Sequence changes in a nanobody directed at a DUF2171 domain-containing protein

Target, a DUF2171 domain-containing protein from Alphaproteobacteria: MADHDHSAIKEHMHVIGADGVHIGTVYHLDGERIKLTRADSGDGRHHYLPAGLVASVDGDTVRLSANAANAVDLFEE

Starting nanobody (VHH): QVQLVESGGGLVQPGGSLRLSCAASGIDIYNQPVGWYRQAPGKQRELVARSYMYSNPKYADSVKGRFTISRDNDKSTVYLQMNSLKPEDTAVYYCNIIYINIEARKLTWSWGQGTQVTVSS

Modelled complex:
Amino acid sequence: MADHDHSAIKEHMHVIGADGVHIGTVYHLDGERIKLTRADSGDGRHHYLPAGLVASVDGDTVRLSANAANAVDLFEE
Amino acid sequence: QVQLVESGGGLVQPGGSLRLSCAASGIDIYNQPVGWYRQAPGKQRELVARSYMYSNPKYADSVKGRFTISRDNDKSTVYLQMNSLKPEDTAVYYCNIIYINIEARKLTWSWGQGTQVTVSS
Repeated sequence: MADHDHSAIKEHMHVIGADGVHIGTVYHLDGERIKLTRADSGDGRHHYLPAGLVASVDGDTVRLSANAANAVDLFEE
Repeated sequence: QVQLVESGGGLVQPGGSLRLSCAASGIDIYNQPVGWYRQAPGKQRELVARSYMYSNPKYADSVKGRFTISRDNDKSTVYLQMNSLKPEDTAVYYCNIIYINIEARKLTWSWGQGTQVTVSS
């Protein structure tokens, strides 16, 4: 399916769901996972999203293939 | 304004049971992920259980088979049934709700003030 360049994912980028709703902020790419900042997290913890969930990277924005509410279900610890 | 109030905590002996309640106001919980976290002294807050609209509930491994999350949407209330309690379950228990804040266009997390659970002989 869509295969895209994870190297474009940089610190401070916005992470949004497929529906455009803000989920969090990139801290750094950690292998096959995107580590999100604690400061932009509702429970004050780093959460990880699988990098395979990324649909596109455009400007300073990482868009996921899942809506924001569903992406919460995919958070890794 | 979204408000969450936890209740049902207390002192219980090991092996005992408690049922926590989380009453929500200012929001319809029907479509929203609602969860229970806990925080023991000197530890970070951890997810205990979360209920979703379309997915099976998630549980922390340490509570699987002992804790059950449920909800009563008519009463805007989420429950945590805690069975076979252990001293390690001692913590303040917080409920939370995750919803889309339309004005901010972002996921928003709202928390209750917590209810103390103490498991001690």

The site on the target comprises Asp19 to Ile23, mostly strand; the largely loop residues Asp40 to Asp43 and Arg45, with strand residue His47; and a mostly helical stretch between Ala68 and Glu77. Numbering is sequential along each chain and follows no antibody scheme. All structures, and the effects inferred from them, are computed rather than measured. Each variant is made from, and compared with, the best design so far, termed the incumbent.

(1) The changes p.Ile98Pro/p.Leu107His fall in CDR3. The starting design cannot be placed reliably on the target, so neither original residue has assignable contacts. Given this pair, the model would expect diminished binding. The variant's placement is also uncertain, leaving the result unexplained, and the starting design stays.

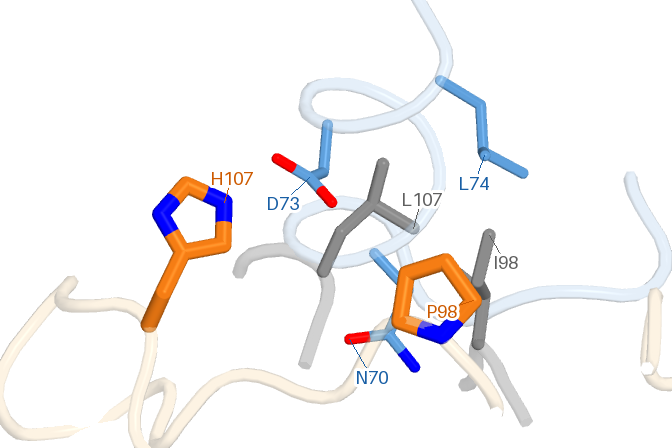
Changes p.Ile98Pro/p.Leu107His, with the old binder laid onto the new pose, old side chains in gray, new ones in orange and target Asn70, Asp73 and Leu74 in blue. These views use one predicted model apiece and draw its polar contacts as dashes; the text goes by what most predictions agree on, which may be fewer bonds.

(2) The pair p.Tyr52Phe/p.Lys106Arg alters CDR2 and CDR3, again at residues without assignable contacts. It seems to enhance predicted affinity and is carried forward. Phe52 rests against target Val72 and Asp73, while Arg106 lies on target His22 and forms a salt bridge with Asp40. Contacts from both loops may help settle the nanobody, but neither change can be credited alone.

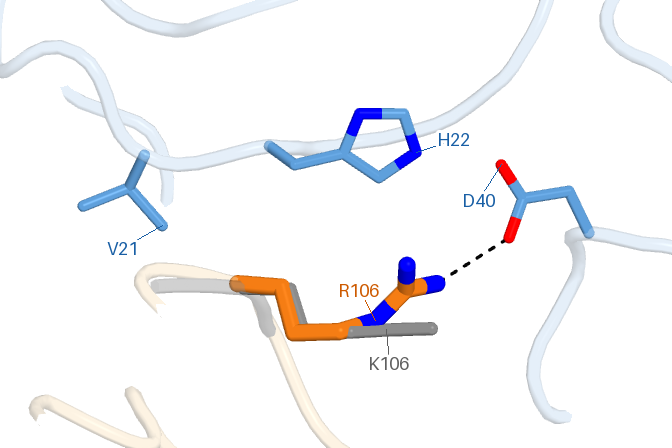
Change p.Lys106Arg with target Val21, His22 and Asp40.

(3) Before p.Tyr54Arg/p.Ser55Arg/p.Leu107Val, Tyr54 has no consistent partner and Ser55 hydrogen-bonds to target Asp73. Leu107 pairs backbone to backbone with target His22 and touches Ile23 and Ala68. Assuming the binder acquires all three, the complex is predicted to be far more stable, and this variant becomes the incumbent. Arg54 bonds to target Asn70 and, through its backbone, Asp73, while Arg55 bonds to the target backbone at Asp73 and Phe75. Val107 keeps the pairing and meets target Ile23 and Val72. Binder Met53 gains a backbone bond to target Asp73, binder Lys58 loses its bond there, and binder Ile100 reaches target Ala68 and Ala69. Positive charge plausibly suits this acidic surface, and the shorter valine may let CDR3 sit closer.

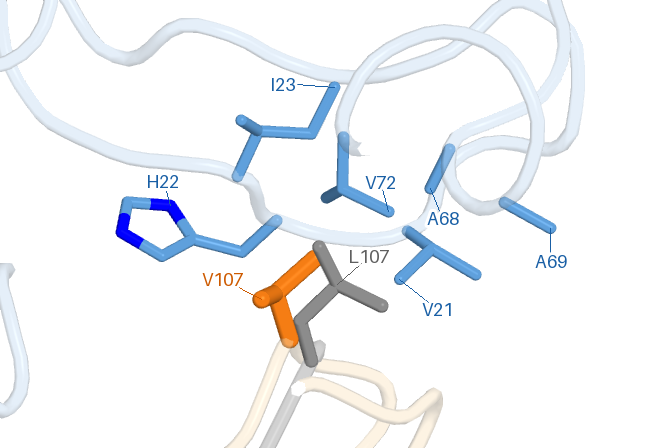
Change p.Leu107Val with target His22, Ile23, Ala68 and Val72.

(4) Here p.Met53Val/p.Ile100Val is examined. Met53 touches target Asp73 and bonds to it through the binder backbone; Ile100 lies against target Val21, Ala68 and Ala69. Predicted binding is enhanced, and both changes are kept. The valines preserve the same contacts, which therefore do not explain the gain, although compact side chains may fit more easily.

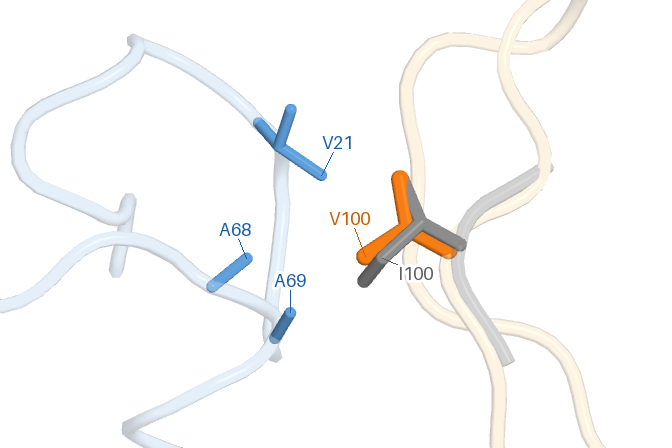
Change p.Ile100Val with target Val21, Ala68 and Ala69.

(5) The pair p.Arg55Tyr/p.Ile98Tyr replaces the arginine bonded to the target backbone at Asp73 and Phe75 and the isoleucine resting on target Val72. Given these changes, the model would expect greatly diminished binding, and the incumbent stands. Tyr55 merely leans on target Leu74. Tyr98 leaves target Val72, touches Phe75 and bonds to Ser41, Asp43 and His47. These new bonds apparently cannot offset the lost arginine contacts, the added bulk, or both.

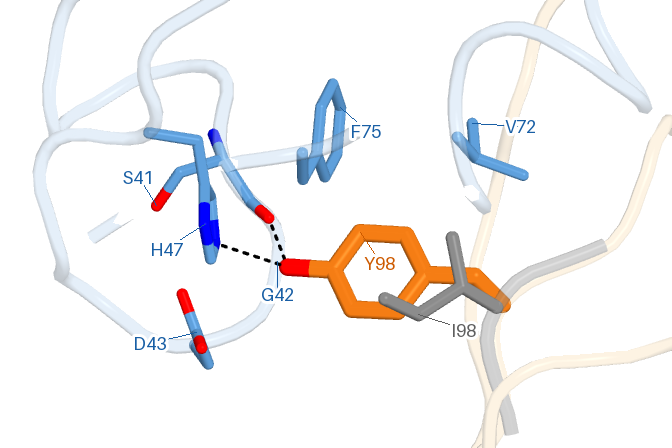
Change p.Ile98Tyr with target Ser41, Asp43, His47, Val72 and Phe75.

(6) In p.Arg50Tyr/p.Arg55Leu/p.Ile98Arg, the same two residues change along with Arg50, which only grazes target Glu77. The set seems to diminish predicted affinity sharply and is dropped. Tyr50 and Leu55 find no lasting partner, and Val100 loses target Val21, although Arg98 bonds to the target backbone at Val72 and Phe75. Leucine's side chain cannot donate hydrogen bonds, and a charge at position 98 probably suits its hydrophobic neighbours poorly.

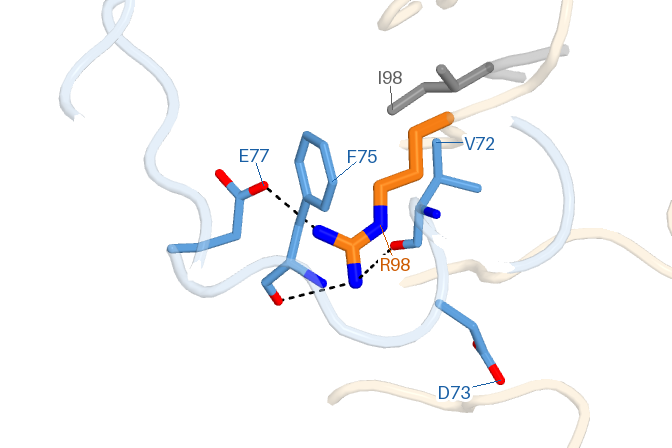
Change p.Ile98Arg with target Val72, Asp73, Phe75 and Glu77.

(7) The set p.Arg54Ser/p.Ile98Met/p.Trp109Ser replaces the arginine bonded to target Asn70, the isoleucine on target Val72 and a tryptophan spanning target Ser41, Gly42, Asp43 and His47. Assuming the binder acquires it, the complex is expected to be less stable, so it is not kept. Ser54 bonds only to target Asp73, Met98 adds target Phe75, and Ser109 bonds to the backbone of target Gly42. Loss of the broad indole surface is one likely contributor.

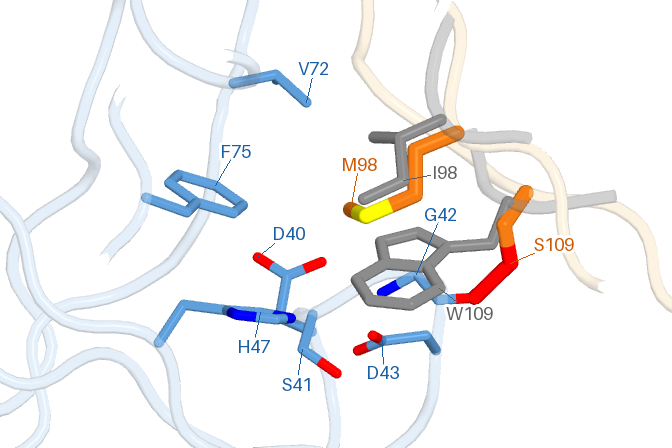
Changes p.Ile98Met/p.Trp109Ser with target Asp40 to Asp43, His47, Val72 and Phe75.

(8) Here p.Arg55Ser/p.Val100Pro/p.Arg106Lys is examined. Arg55 holds the target backbone, Val100 covers target Val21, Ala68 and Ala69, and Arg106 engages target His22 and Asp40. Modelled binding is diminished, and the incumbent remains. Ser55 just brushes target Asp73, Pro100 retains only target Ala69, and Lys106 lacks the salt bridge. Contacts thin at all three positions, so the cost cannot be assigned to one.

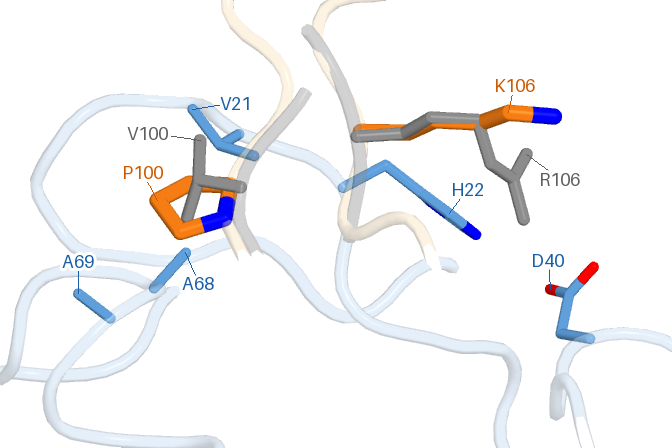
Changes p.Val100Pro/p.Arg106Lys with target Val21, His22, Asp40, Ala68 and Ala69.

(9) The changes p.Arg50Met/p.Arg54Thr/p.Arg106Met remove arginines that respectively graze target Glu77, bond to Asn70 and pair with Asp40. Given these, the model would expect weaker binding, and they are set aside. All three interactions disappear, though Thr54 bonds to target Asp73 and Met106 still lies on target His22. Reduced positive charge opposite an acidic site is a plausible cause.

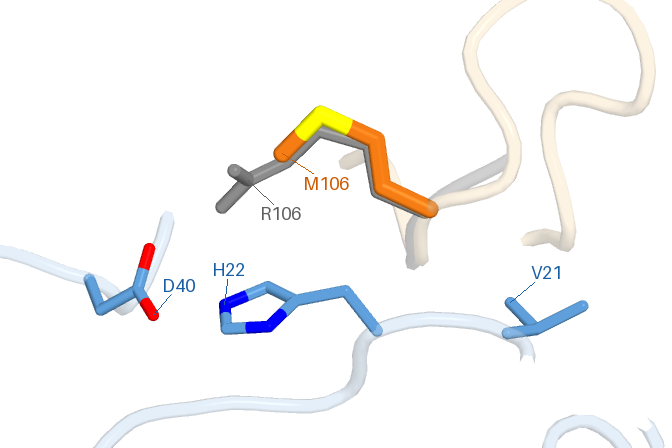
Change p.Arg106Met with target Val21, His22 and Asp40.

(10) The set p.Arg54Ser/p.Arg105His/p.Arg106Asp again replaces the partners of target Asn70 and Asp40, together with Arg105, which bonds to the target backbone at Asp19 and His22. It seems to lower predicted affinity and is not retained. Ser54 loses target Asn70, and His105 shifts to target Gly20 and Val21 while keeping the His22 pairing. Asp106 makes no salt bridge and may be repelled by target Asp40.

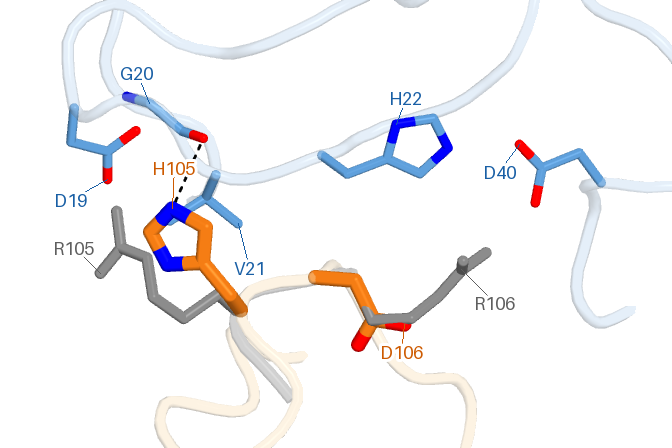
Changes p.Arg105His/p.Arg106Asp with target Asp19 to His22 and Asp40.

(11) Before p.Val53Leu/p.Lys58Ser, Val53 contacts target Asp73 and Lys58 lies against target Glu77. With both acquired, the complex is predicted to be about as stable as before, and the incumbent is unchanged. Leu53 keeps only the backbone bond to target Asp73, and Ser58 has no regular partner. The lost side-chain contacts appear to contribute little.

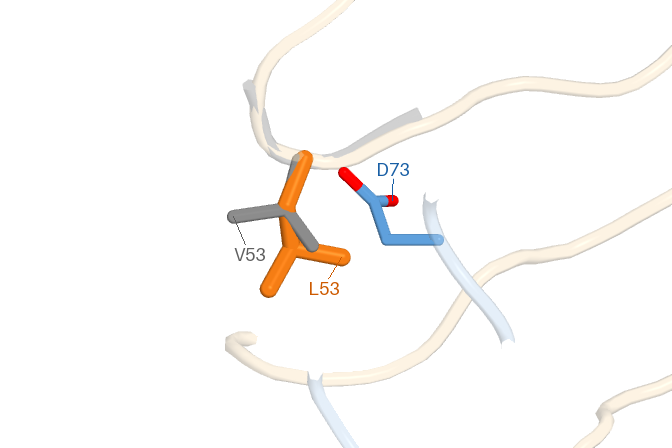
Change p.Val53Leu with target Asp73.

(12) Here p.Phe52Val/p.Trp109Val is examined, replacing the ring on target Asp73 and the ring across target Ser41 to Asp43 and His47. Predicted binding is greatly diminished, and the pair is discarded. Val52 still meets target Asp73, but Val109 reaches only target Gly42 and Asp43. Binder Tyr37 loses target Asp43, and binder Arg55 loses its bond to target Phe75. Together with variant 7, this suggests that position 109 needs a large ring, though Val52 may share the cost.

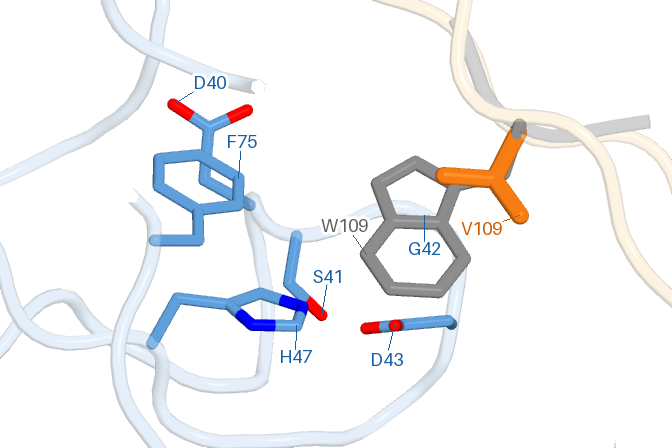
Change p.Trp109Val with target Asp40 to Asp43, His47 and Phe75.

(13) The pair p.Phe52Tyr/p.Arg54Lys alters two residues that contact target Asp73, the arginine also bonding to Asn70. Given these changes, the model would expect essentially unaltered binding, and the incumbent stays. Both keep their contacts with target Asp73; the Asn70 bond goes, and binder Arg50 gains a salt bridge with target Glu77. Charge at position 54 may matter more than that particular bond.

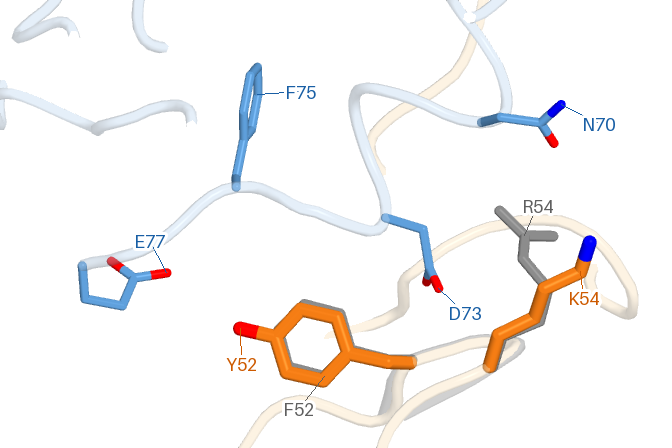
Changes p.Phe52Tyr/p.Arg54Lys with target Asn70, Asp73, Phe75 and Glu77.

(14) The changes p.Phe52Leu/p.Lys58Thr affect residues lying against target Asp73 and Glu77, respectively. They seem to leave predicted affinity roughly intact and are not adopted. Leu52 holds its contact while Thr58 disengages. Binder Arg50 again pairs with target Glu77, and binder Arg55 loses its bond to target Phe75. Position 52 apparently need not be aromatic.

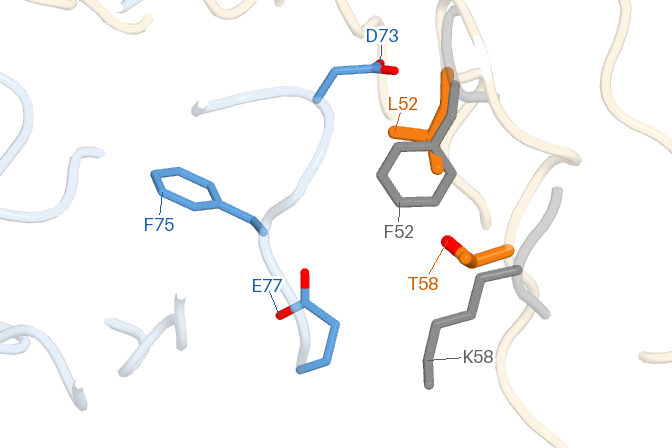
Changes p.Phe52Leu/p.Lys58Thr with target Asp73, Phe75 and Glu77.

(15) The pair p.Arg105Val/p.Arg106Lys replaces the arginines that reach target Asp19 and Asp40, both also contacting His22. Assuming the binder acquires it, the modelled complex will be about as stable as before, so the incumbent remains. Both keep target His22 and Val105 adds target Val21, but the bonds to the aspartates are lost. The salt bridge thus appears dispensable here, perhaps because lysine preserves the charge or the new packing compensates.

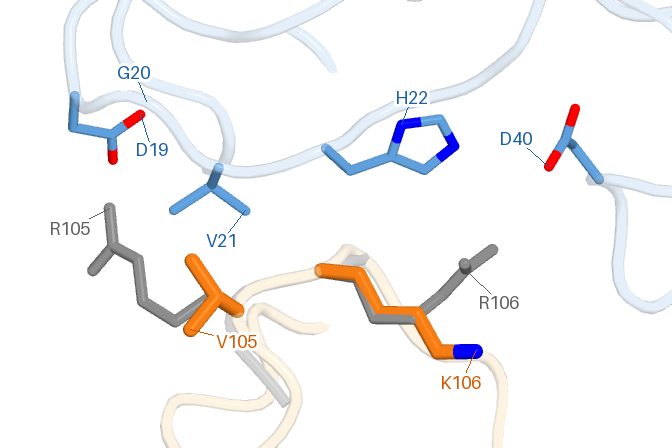
Changes p.Arg105Val/p.Arg106Lys with target Asp19 to His22 and Asp40.

(16) Here p.Val53Leu/p.Ile98Tyr is examined, at residues touching target Asp73 and Val72, respectively. Predicted binding is diminished, and the pair is not kept. Leu53 retains its backbone bond. Tyr98 leaves target Val72 and bonds to Gly42, Asp43 and His47, while binder Trp109 loses the latter two. Since Leu53 is tolerated in variant 11, tyrosine is the likelier cause, possibly by competing for the tryptophan's surface.

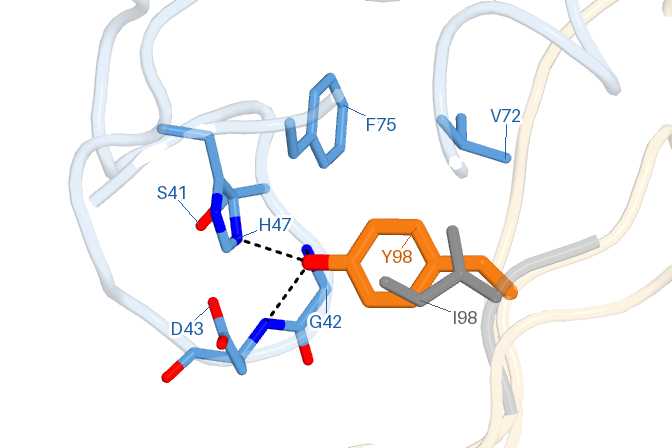
Change p.Ile98Tyr with target Gly42, Asp43, His47, Val72 and Phe75.

The best design overall is variant 4, carrying p.Tyr52Phe/p.Met53Val/p.Tyr54Arg/p.Ser55Arg/p.Ile100Val/p.Lys106Arg/p.Leu107Val. Its interface is confidently modelled, and it is predicted to bind far better than the starting nanobody.

Final sequence: QVQLVESGGGLVQPGGSLRLSCAASGIDIYNQPVGWYRQAPGKQRELVARSFVRRNPKYADSVKGRFTISRDNDKSTVYLQMNSLKPEDTAVYYCNIIYVNIEARRVTWSWGQGTQVTVSS

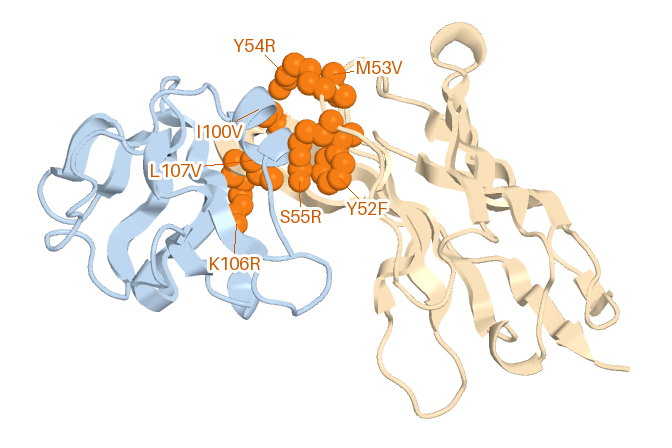
The whole final complex, with the target in pale blue, the binder in pale orange and side chains that differ from the start as orange spheres.

The predictions favor a binder that engages all three parts of the site, although every preference is inferred from changes made in combination. Around target Asp73, they favor a CDR2 with phenylalanine, tyrosine or leucine at 52, valine or leucine at 53, a positive side chain at 54 and arginine at 55. Against target Val21, Ile23, Ala68, Ala69 and Val72, they favor compact, branched hydrophobic residues in CDR3: Ile98, Val100 and Val107. The backbones of binder positions 105 and 107 pair with target His22, and a positive residue at 106 suits nearby target Asp40. Over target Ser41 to Asp43 and His47, the predictions favor binder Trp109, supported by framework Tyr37 and Trp111. Binder positions 58 and 105 appear more permissive.

The predictions disfavor small side chains at 109, tyrosine or arginine at 98, replacement of Arg55 and removal of several positive charges at once; both variants that put proline in CDR3 also fare worse. New hydrogen bonds are not expected to help when they come at the expense of existing packing.